Changes to a minibinder against an Enterobacterales cytoplasmic protein

A tryptophan in a loop of the target marks one edge of the site, which also takes in an N-terminal strand, several helices and an acidic loop. The target is a cytoplasmic protein from Enterobacterales, or possibly one domain of it, and the binder is a 94-residue minibinder. All structures and binding outcomes here are computed predictions, and none comes from an experiment.

Target sequence: MSHPVIPLSAARILHLAAQQLQHPLKRKPVRDDITSAIHNMALLQIDTISVVARSPYLVLFSRLGHYPAQWLEEALAAGKLFEYWAHEACFVPIEDYRLLRHRMLAPEKMGWKYSQAWIDTHHEDIAQLLSHIADNGPVRSADFSAEKRSTSGWWDWKPHKKHLEMLFTSGKLMVVERRNFHRVYDLAEKVLPDWIDAAQTLSVSVVKSPR

Starting binder: MSLYDKLKEKRKEEIEEARKQGRPPGKLSILAEFTEEEVKELFKETIEREDKINKKYAGKKETDEVDVADALDLILATQFKRILINYYLLIYNN

Structure prediction before any mutation:
């Protein structure tokens, strides 16, 4: 009985291609290469603080060569990626959403990124914010400043940003796009693809970090 | 059944489920039911499997024949190694 063989040179080429280790691509990139590259890296960090540090666009350039920068924004808007927390904010392929869902359902373990006390204190304001998004569509933090400039302080800018961040960390809101680097939020049930049951989470045996 | 065989089974299950749902298969989610200790053990096993195949073909010339099963096993072990690193960093390293 024979078994198939290939030359060692072919095996090496196959291995590099399978690992996406031929950087940059030896062909002209296409839109789907954005999500494929991020899938291969598992995640792509978002550096919102430094202009000269690693930007997600430069990381993708090193893997793909020249590509239209809007392809990353398009992949996010198309729901092929989502944003969440690793060390910092990152893009994650949507097919791994269930893995991070457990953090959203136990947000008290997210440290400074979540405050149950804030949620409890502001529950009525947060419920009104969720109703506003449901009725009027996606929002930015800045939208409330522009609407409430002369109000009694009900829509103070700083509390709304915090409300949005708490709802993002707990998975009730997701980022649908960024406009001028600012997050645009919508209800998670509107953003998630049909095949994701947001109520279902993966059983994760999370053990306390040795650090 | 080894932890490595269990991981291979989880990968096959995710590929089949993704196909039924018309979606790409998840990479990291196949590790969700493993403990941190199991993830560390899987990482050691993937390195051992890589090393075994690499030693088998050490010193071979580019025209020498490689068993296709070994080539595919090496690809899989390397993919698992990368997934295990990324999962550990994502889940256990805050």
């Amino acid at each position: 009985m024979s078994h198939p063989v290939i030359p060692l040179s072919a095996a090496r080429i196959l291995h590099l291609a399978a690992q996406q280790l031929q950087h940059p691509l030896k062909r002209k990139p296409v839109r789907d290469d954005i999500t494929s590259a991020i899938h291969n890296m598992a995640l792509l960090q978002i550096d919102t603080i430094s202009v000269v540090a690693r930007s997600p666009y430069l990381v993708l350039f090193s893997r793909l060569g020249h590509y239209p920068a809007q392809w990353l924004e398009e992949a996010l808007a198309a729901g092929k990626l989502f944003e969440y927390w690793a060390h910092e904010a990152c893009f994650v392929p949507i097919e791994d959403y269930r893995l991070l869902r457990h953090r959203m359902l136990a947000p008290e373990k997210m440290g400074w990124k979540y405050s149950q006390a804030w949620i409890d204190t502001h529950h009525e304001d947060i419920a009104q914010l969720l109703s506003h998004i449901a009725d009027n569509g996606p929002v930015r933090s800045a939208d409330f400043s522009a609407e409430k400039r002369s109000t009694s302080g009900w829509w103070d800018w700083k509390p709304h940003k915090k409300h949005l961040e708490m709802l993002f960390t707990s998975g009730k809101l997701m980022v649908v796009e960024r406009r001028n680097f600012h997050r645009v939020y919508d209800l998670a049930e509107k953003v998630l693809p049909d095949w994701i049951d947001a109520a279902q989470t993966l059983s994760v045996s999370v053990v306390k970090s040795p650090r | 059944m080894s932890l490595y065989d269990k991981l291979k089974e989880k990968r096959k299950e995710e590929i089949e489920e993704a196909r039924k749902q018309g979606r790409p298969p998840g990479k990291l989610s196949i590790l969700a039911e493993f403990t941190e200790e199991e993830v560390k053990e899987l990482f050691k096993e993937t390195i051992e499997r890589e090393d075994k195949i690499n030693k088998k073909y050490a010193g071979k010339k580019e025209t020498d024949e490689v068993d296709v099963a070994d080539a595919l096993d090496l690809i899989l072990a390397t993919q698992f190694k990368r997934i295990l690193i990324n999962y550990y960093l994502l889940i256990y390293n805050n």

A long binder loop runs past target W195, H39 and D96. A short binder strand pairs with the target's N-terminal segment, and the binder's third helix lies along target H15, Q19, A42 and L99. Each trial alters the current lead, initially the starting binder. Changed positions always belong to the binder.

Trial 1. A71P replaces a third-helix alanine that only grazes target I6 and A11. The change is predicted to be severely damaging, and no reliable bound arrangement emerges. Proline lacks a backbone NH and probably distorts the helix beside the target's N-terminal segment.

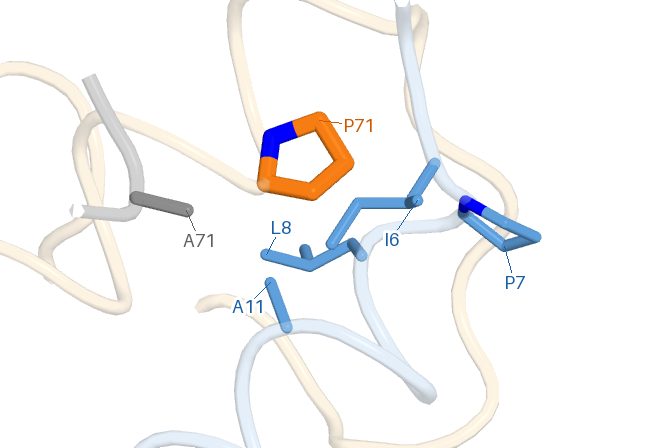
A71P, overlaid on the earlier design's pose near target I6, P7, L8 and A11, with the old side chain gray, the new one orange and target residues blue. Throughout, dashed lines are the polar contacts of just the one model drawn; the discussion ignores those that don't recur across predictions.

Trial 2. E65Y/N93K changes a strand glutamate resting on target V5 and a loop asparagine with no lasting target contact. The pair is predicted to be tolerated but is not kept. Y65 spreads over target V5, I6 and P7, while K93 stays unengaged. The strand's backbone pairing may matter more than this extra coverage.

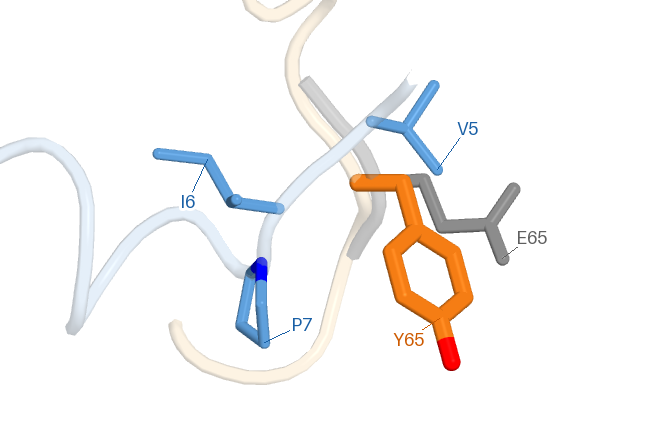
E65Y beside target V5, I6 and P7.

Trial 3. R82D reverses a helix charge that sits close to target R63. Predicted binding is essentially unchanged, and the current lead stays. D82 only brushes target Q19, and binder I75 and Q79 lose hydrogen bonds to target Q19 and A18. Those losses may offset any relief of charge repulsion.

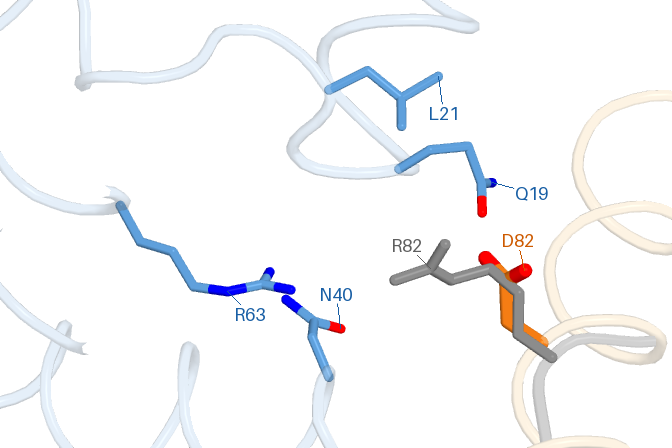
R82D with target Q19, L21, N40 and R63.

Trial 4. G26A/Q79R alters a loop glycine skimming target H39, E95 and D96, and a helix glutamine hydrogen-bonded to the backbone of target A18. The changes are predicted to be tolerated and are not retained. A26 now rests on target E95, and R79 keeps the bond to A18, apparently serving the same role as glutamine.

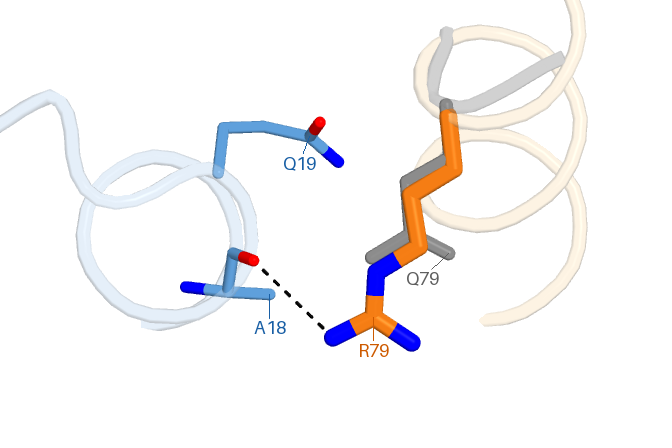
Q79R near target A18 and Q19.

Trial 5. Y87F removes the hydroxyl from a helix tyrosine lying against target L99. The variant is predicted to bind about as well as the current lead, which stands. F87 keeps the contact, suggesting that the ring is what this leucine needs.

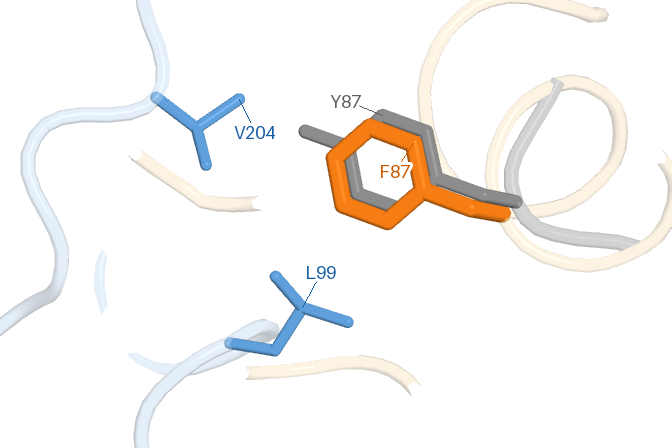
Y87F with target L99 and V204.

Trial 6. K61D/D64K swaps two loop charges: K61 lightly touches target L8, and D64 forms a backbone hydrogen bond with it. The variant is predicted to bind more weakly and is dropped. Both positions keep their contacts, but binder E62 loses its backbone bond to L8, and binder A32 leaves target L202. The swap may shift the loop leading into the strand.

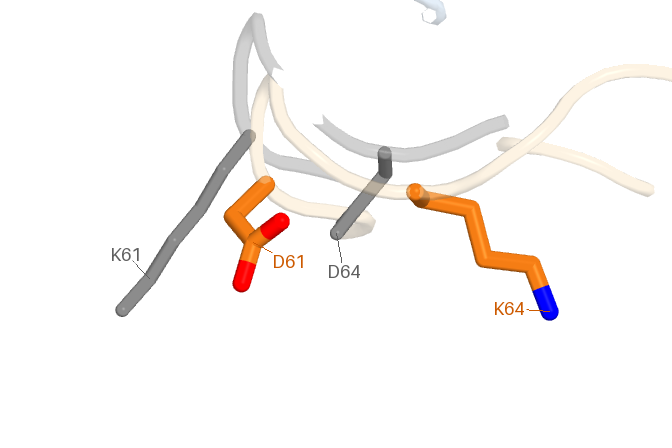
K61D/D64K, with no target residue near enough to be drawn.

Trial 7. P24R/K27N changes a loop proline touching target E95 and a lysine that lies on target H39 and bonds through its backbone to target D96. The pair is predicted to be advantageous and becomes the current lead. R24 forms a salt bridge with target D32, hydrogen-bonds to T35 and lies against S36, H39 and E95. N27 keeps the old contacts and adds a bond to the H39 backbone. A long cation plausibly suits this acidic, polar patch, though neither change is tested alone.

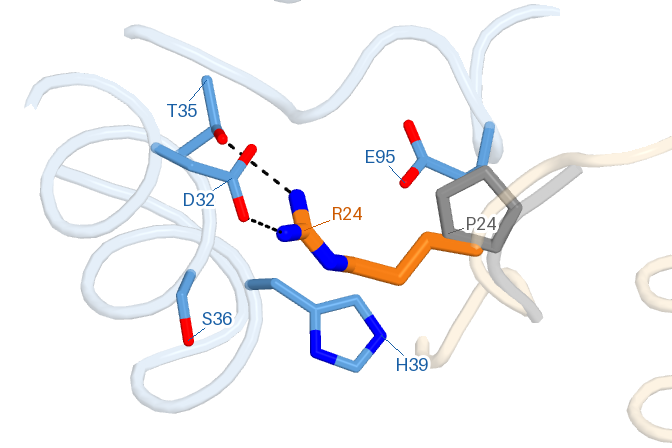
P24R among target D32, T35, S36, H39 and E95.

Trial 8. R82P/Y88R changes two third-helix residues. In the current lead, R82 hydrogen-bonds to target Q19 and the N40 backbone and touches M41, while Y88 has no persistent partner. The combination is predicted to be damaging and is discarded. P82 contacts only target Q22, and R88 finds no partner. Since aspartate is tolerated at 82 in an earlier background, helix distortion by proline seems likelier than loss of arginine alone, although R88 may contribute.

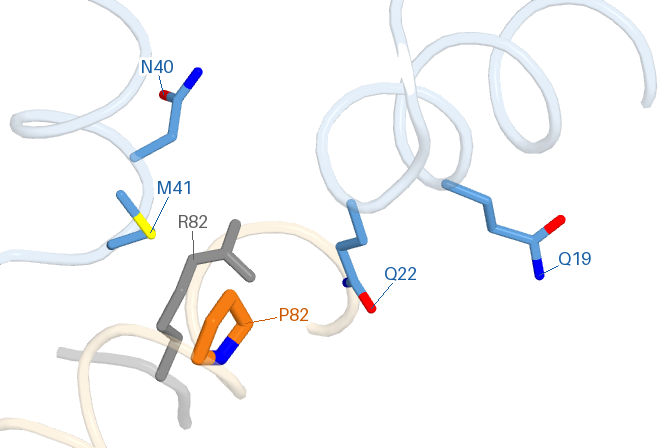
R82P near target Q19, Q22, N40 and M41.

Trial 9. E33D/D64M shortens a loop glutamate touching target V204 and replaces the aspartate whose backbone bonds to target L8. Both together are predicted to be tolerated, leaving the current lead in place. D33 gains a salt bridge with target R98, perhaps offset by binder S29 losing a bond to target D96. M64 keeps the L8 bond, which needs no particular side chain.

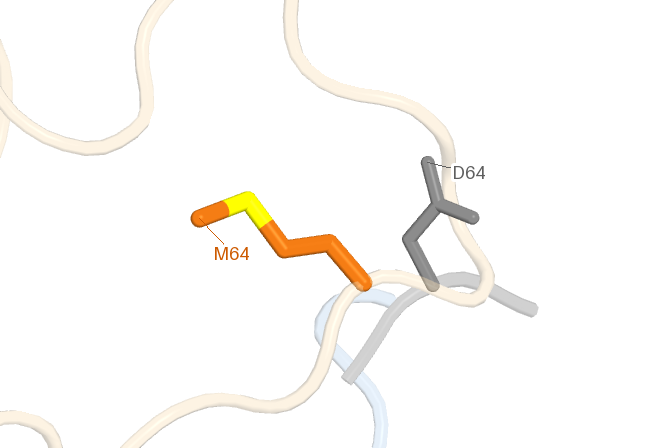
D64M, with no target residue within drawing range.

Trial 10. L31A/V68I trims a loop leucine with no stable target contact and enlarges a valine that fits against target P4, V5 and I6 and bonds to the P4 backbone. The variant is predicted to bind far more weakly, without a dependable pose, and is rejected. Isoleucine may crowd a snug site, or L31 may support the binder's own fold; the trial cannot separate these.

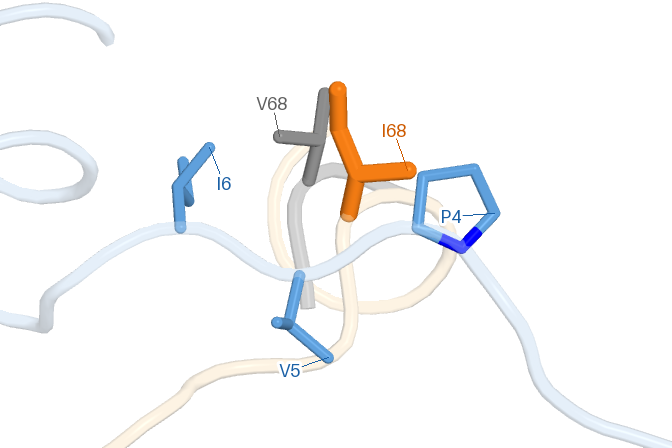
V68I beside target P4, V5 and I6.

Trial 11. N86I/L90V alters a helix asparagine that bonds to the target M41 backbone and touches A42 and L43, and a leucine contacting target L43, A86 and L100. The predicted effect is neutral, and the pair is not kept. I86 retains only target L43, and V90 only target A86. Gains elsewhere, including a salt bridge from binder E33 to target R98, may compensate.

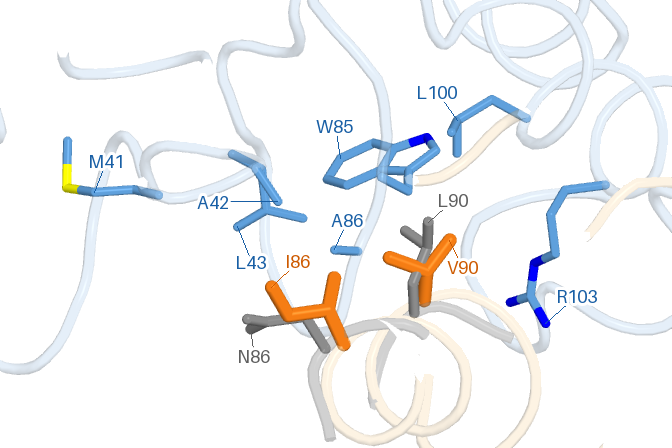
N86I/L90V with target M41, A42, L43, A86 and L100.

Trial 12. R24H/S29H replaces the arginine paired with target D32 and a loop serine hydrogen-bonded to target D96. Weaker binding is predicted, so the current lead holds. H24 makes a hydrogen bond to D32 in place of the salt bridge, and H29 keeps the backbone bond to D96 but loses the side-chain one. The shorter, mostly neutral histidine at 24 probably suits the acidic patch less well, though either change could be responsible.

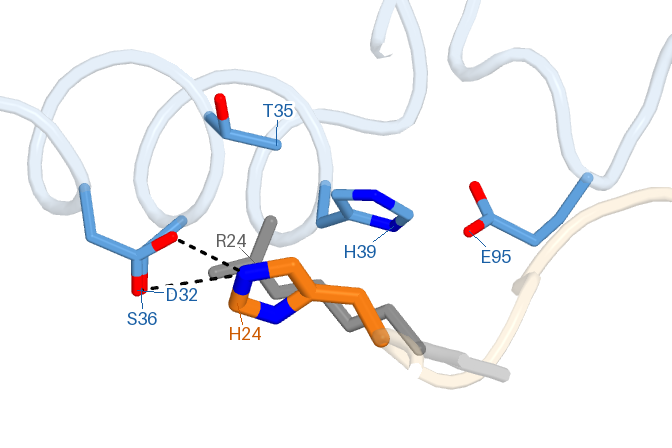
R24H with target D32, T35, S36, H39 and E95.

Trial 13. L89F/I91M changes a helix leucine with no regular target contact and an isoleucine that touches target L99 and bonds through its backbone to target R103. The variant is predicted to bind more tightly and becomes the current lead. F89 reaches target Q45 and A86, while M91 preserves the earlier contacts. The added aromatic surface is a plausible cause, but its share is not isolated.

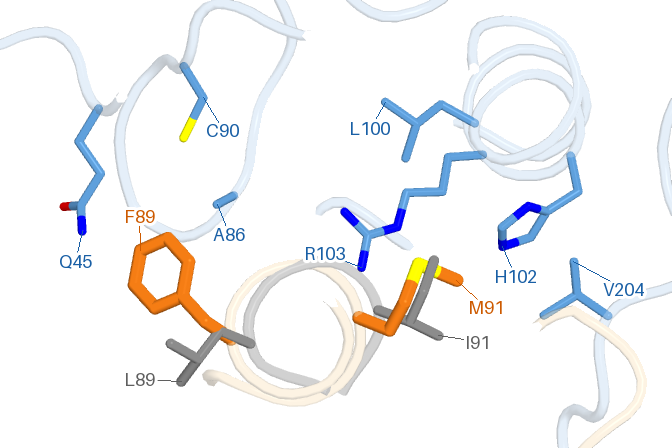
L89F/I91M near target Q45, A86, L100 and R103.

Trial 14. N27E/E37D replaces the asparagine bonded to target H39 and D96 and shortens a second-helix glutamate bonded to target S209. This pair is predicted to be damaging and is set aside. E27 still touches H39 but loses both hydrogen bonds, and D37 no longer reaches the target. A negative charge near target D96 is probably unfavorable, and the lost S209 bond may add to the cost.

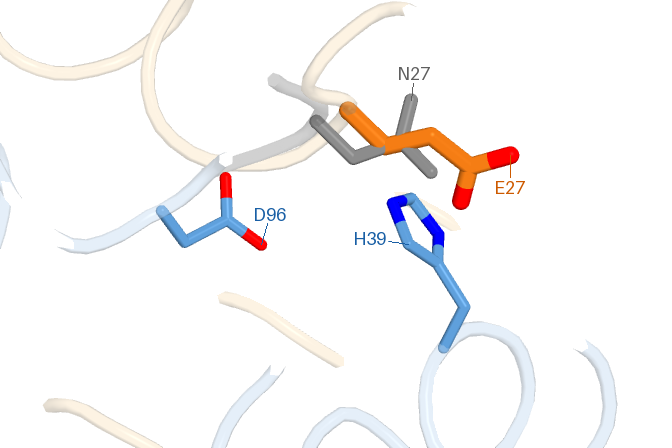
N27E beside target H39 and D96.

Trial 15. E36V replaces a second-helix glutamate that lies against target K208 and S209 and bonds to the S209 backbone. The design is predicted to bind more weakly, and E36 stays. V36 makes no sustained contact. Valine probably lacks the reach and polarity for this stretch, and it is also a poorer helix former.

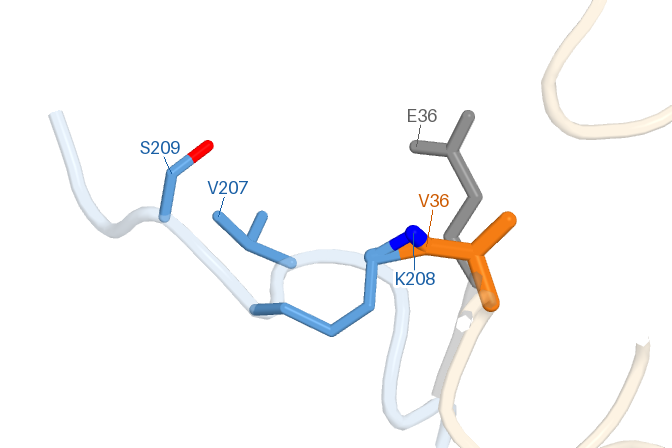
E36V near target V207, K208 and S209.

Trial 16. N86A trims the asparagine that bonds to the target M41 backbone and touches A42 and L43. The change is predicted to be advantageous and enters the current lead. Binder A86 contacts only target L43, which binder F89 now also reaches. The contacts explain this only partly: alanine may stabilize the helix and let it sit closer, a benefit not seen with the bulkier isoleucine alongside L90V.

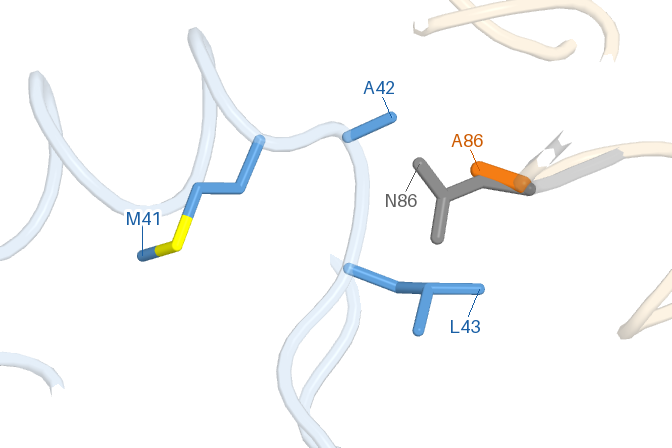
N86A with target M41, A42 and L43.

Trial 17. D67L/L74F changes a strand aspartate at the fringe of target H3, P4 and V5 and a helix leucine resting on target H15. The pair is predicted to be damaging and is not kept. Both new residues make the same contacts as the old, although binder F89 loses target L43. The contacts offer no clear cause.

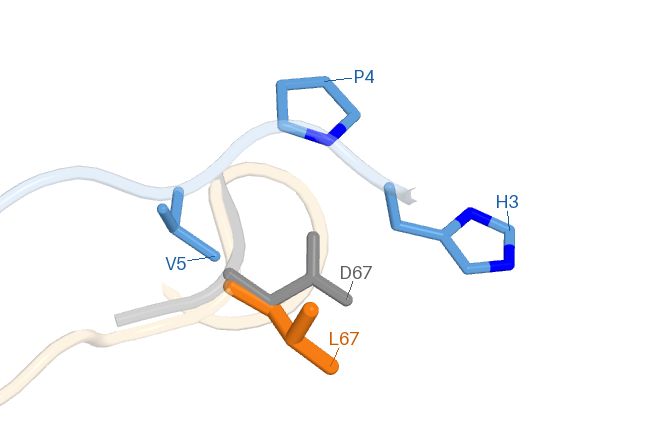
D67L beside target H3, P4 and V5.

The best design overall comes from trial 16 and carries P24R/K27N/N86A/L89F/I91M. It is predicted to bind far more tightly than the starting binder, with a confidently modelled interface.

Final binder: MSLYDKLKEKRKEEIEEARKQGRRPGNLSILAEFTEEEVKELFKETIEREDKINKKYAGKKETDEVDVADALDLILATQFKRILIAYYFLMYNN

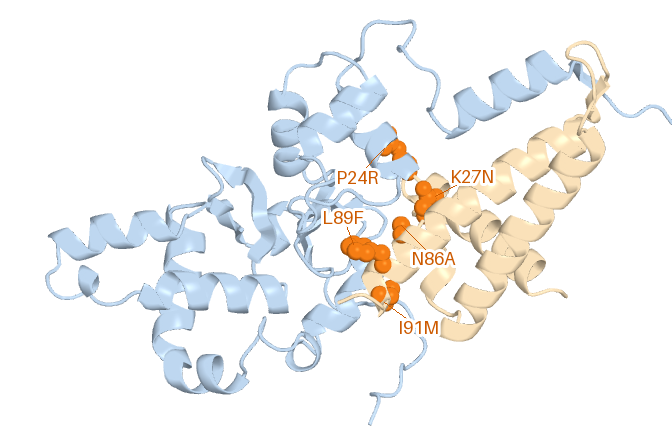
The final complex, with the target pale blue, the binder pale orange and side chains that differ from the start as orange spheres.

The predictions favor a binder that holds three regions. At the target's acidic, polar patch, they favor arginine at binder 24 facing D32, with neutral hydrogen-bonding residues at 27 and 29 for H39 and D96. Along the target's N-terminal segment, they favor backbone pairing through binder 62, 64, 66 and 68, with valine kept at 68 and alanine at 71. On the third helix, they favor L74, I75 and T78 against target H15 and its neighbors, alanine at 86 against target L43, an aromatic ring at 87 on target L99, and phenylalanine at 89 with leucine at 90 and methionine at 91. Glutamate is preferred to valine at binder 36, although its contact does not persist in the final model.

The predictions disfavor proline in the third helix and valine at 36. On the evidence of paired changes only, they also argue against an acid at 27, histidines at 24 and 29, the charge swap at 61 and 64, L31A/V68I and D67L/L74F.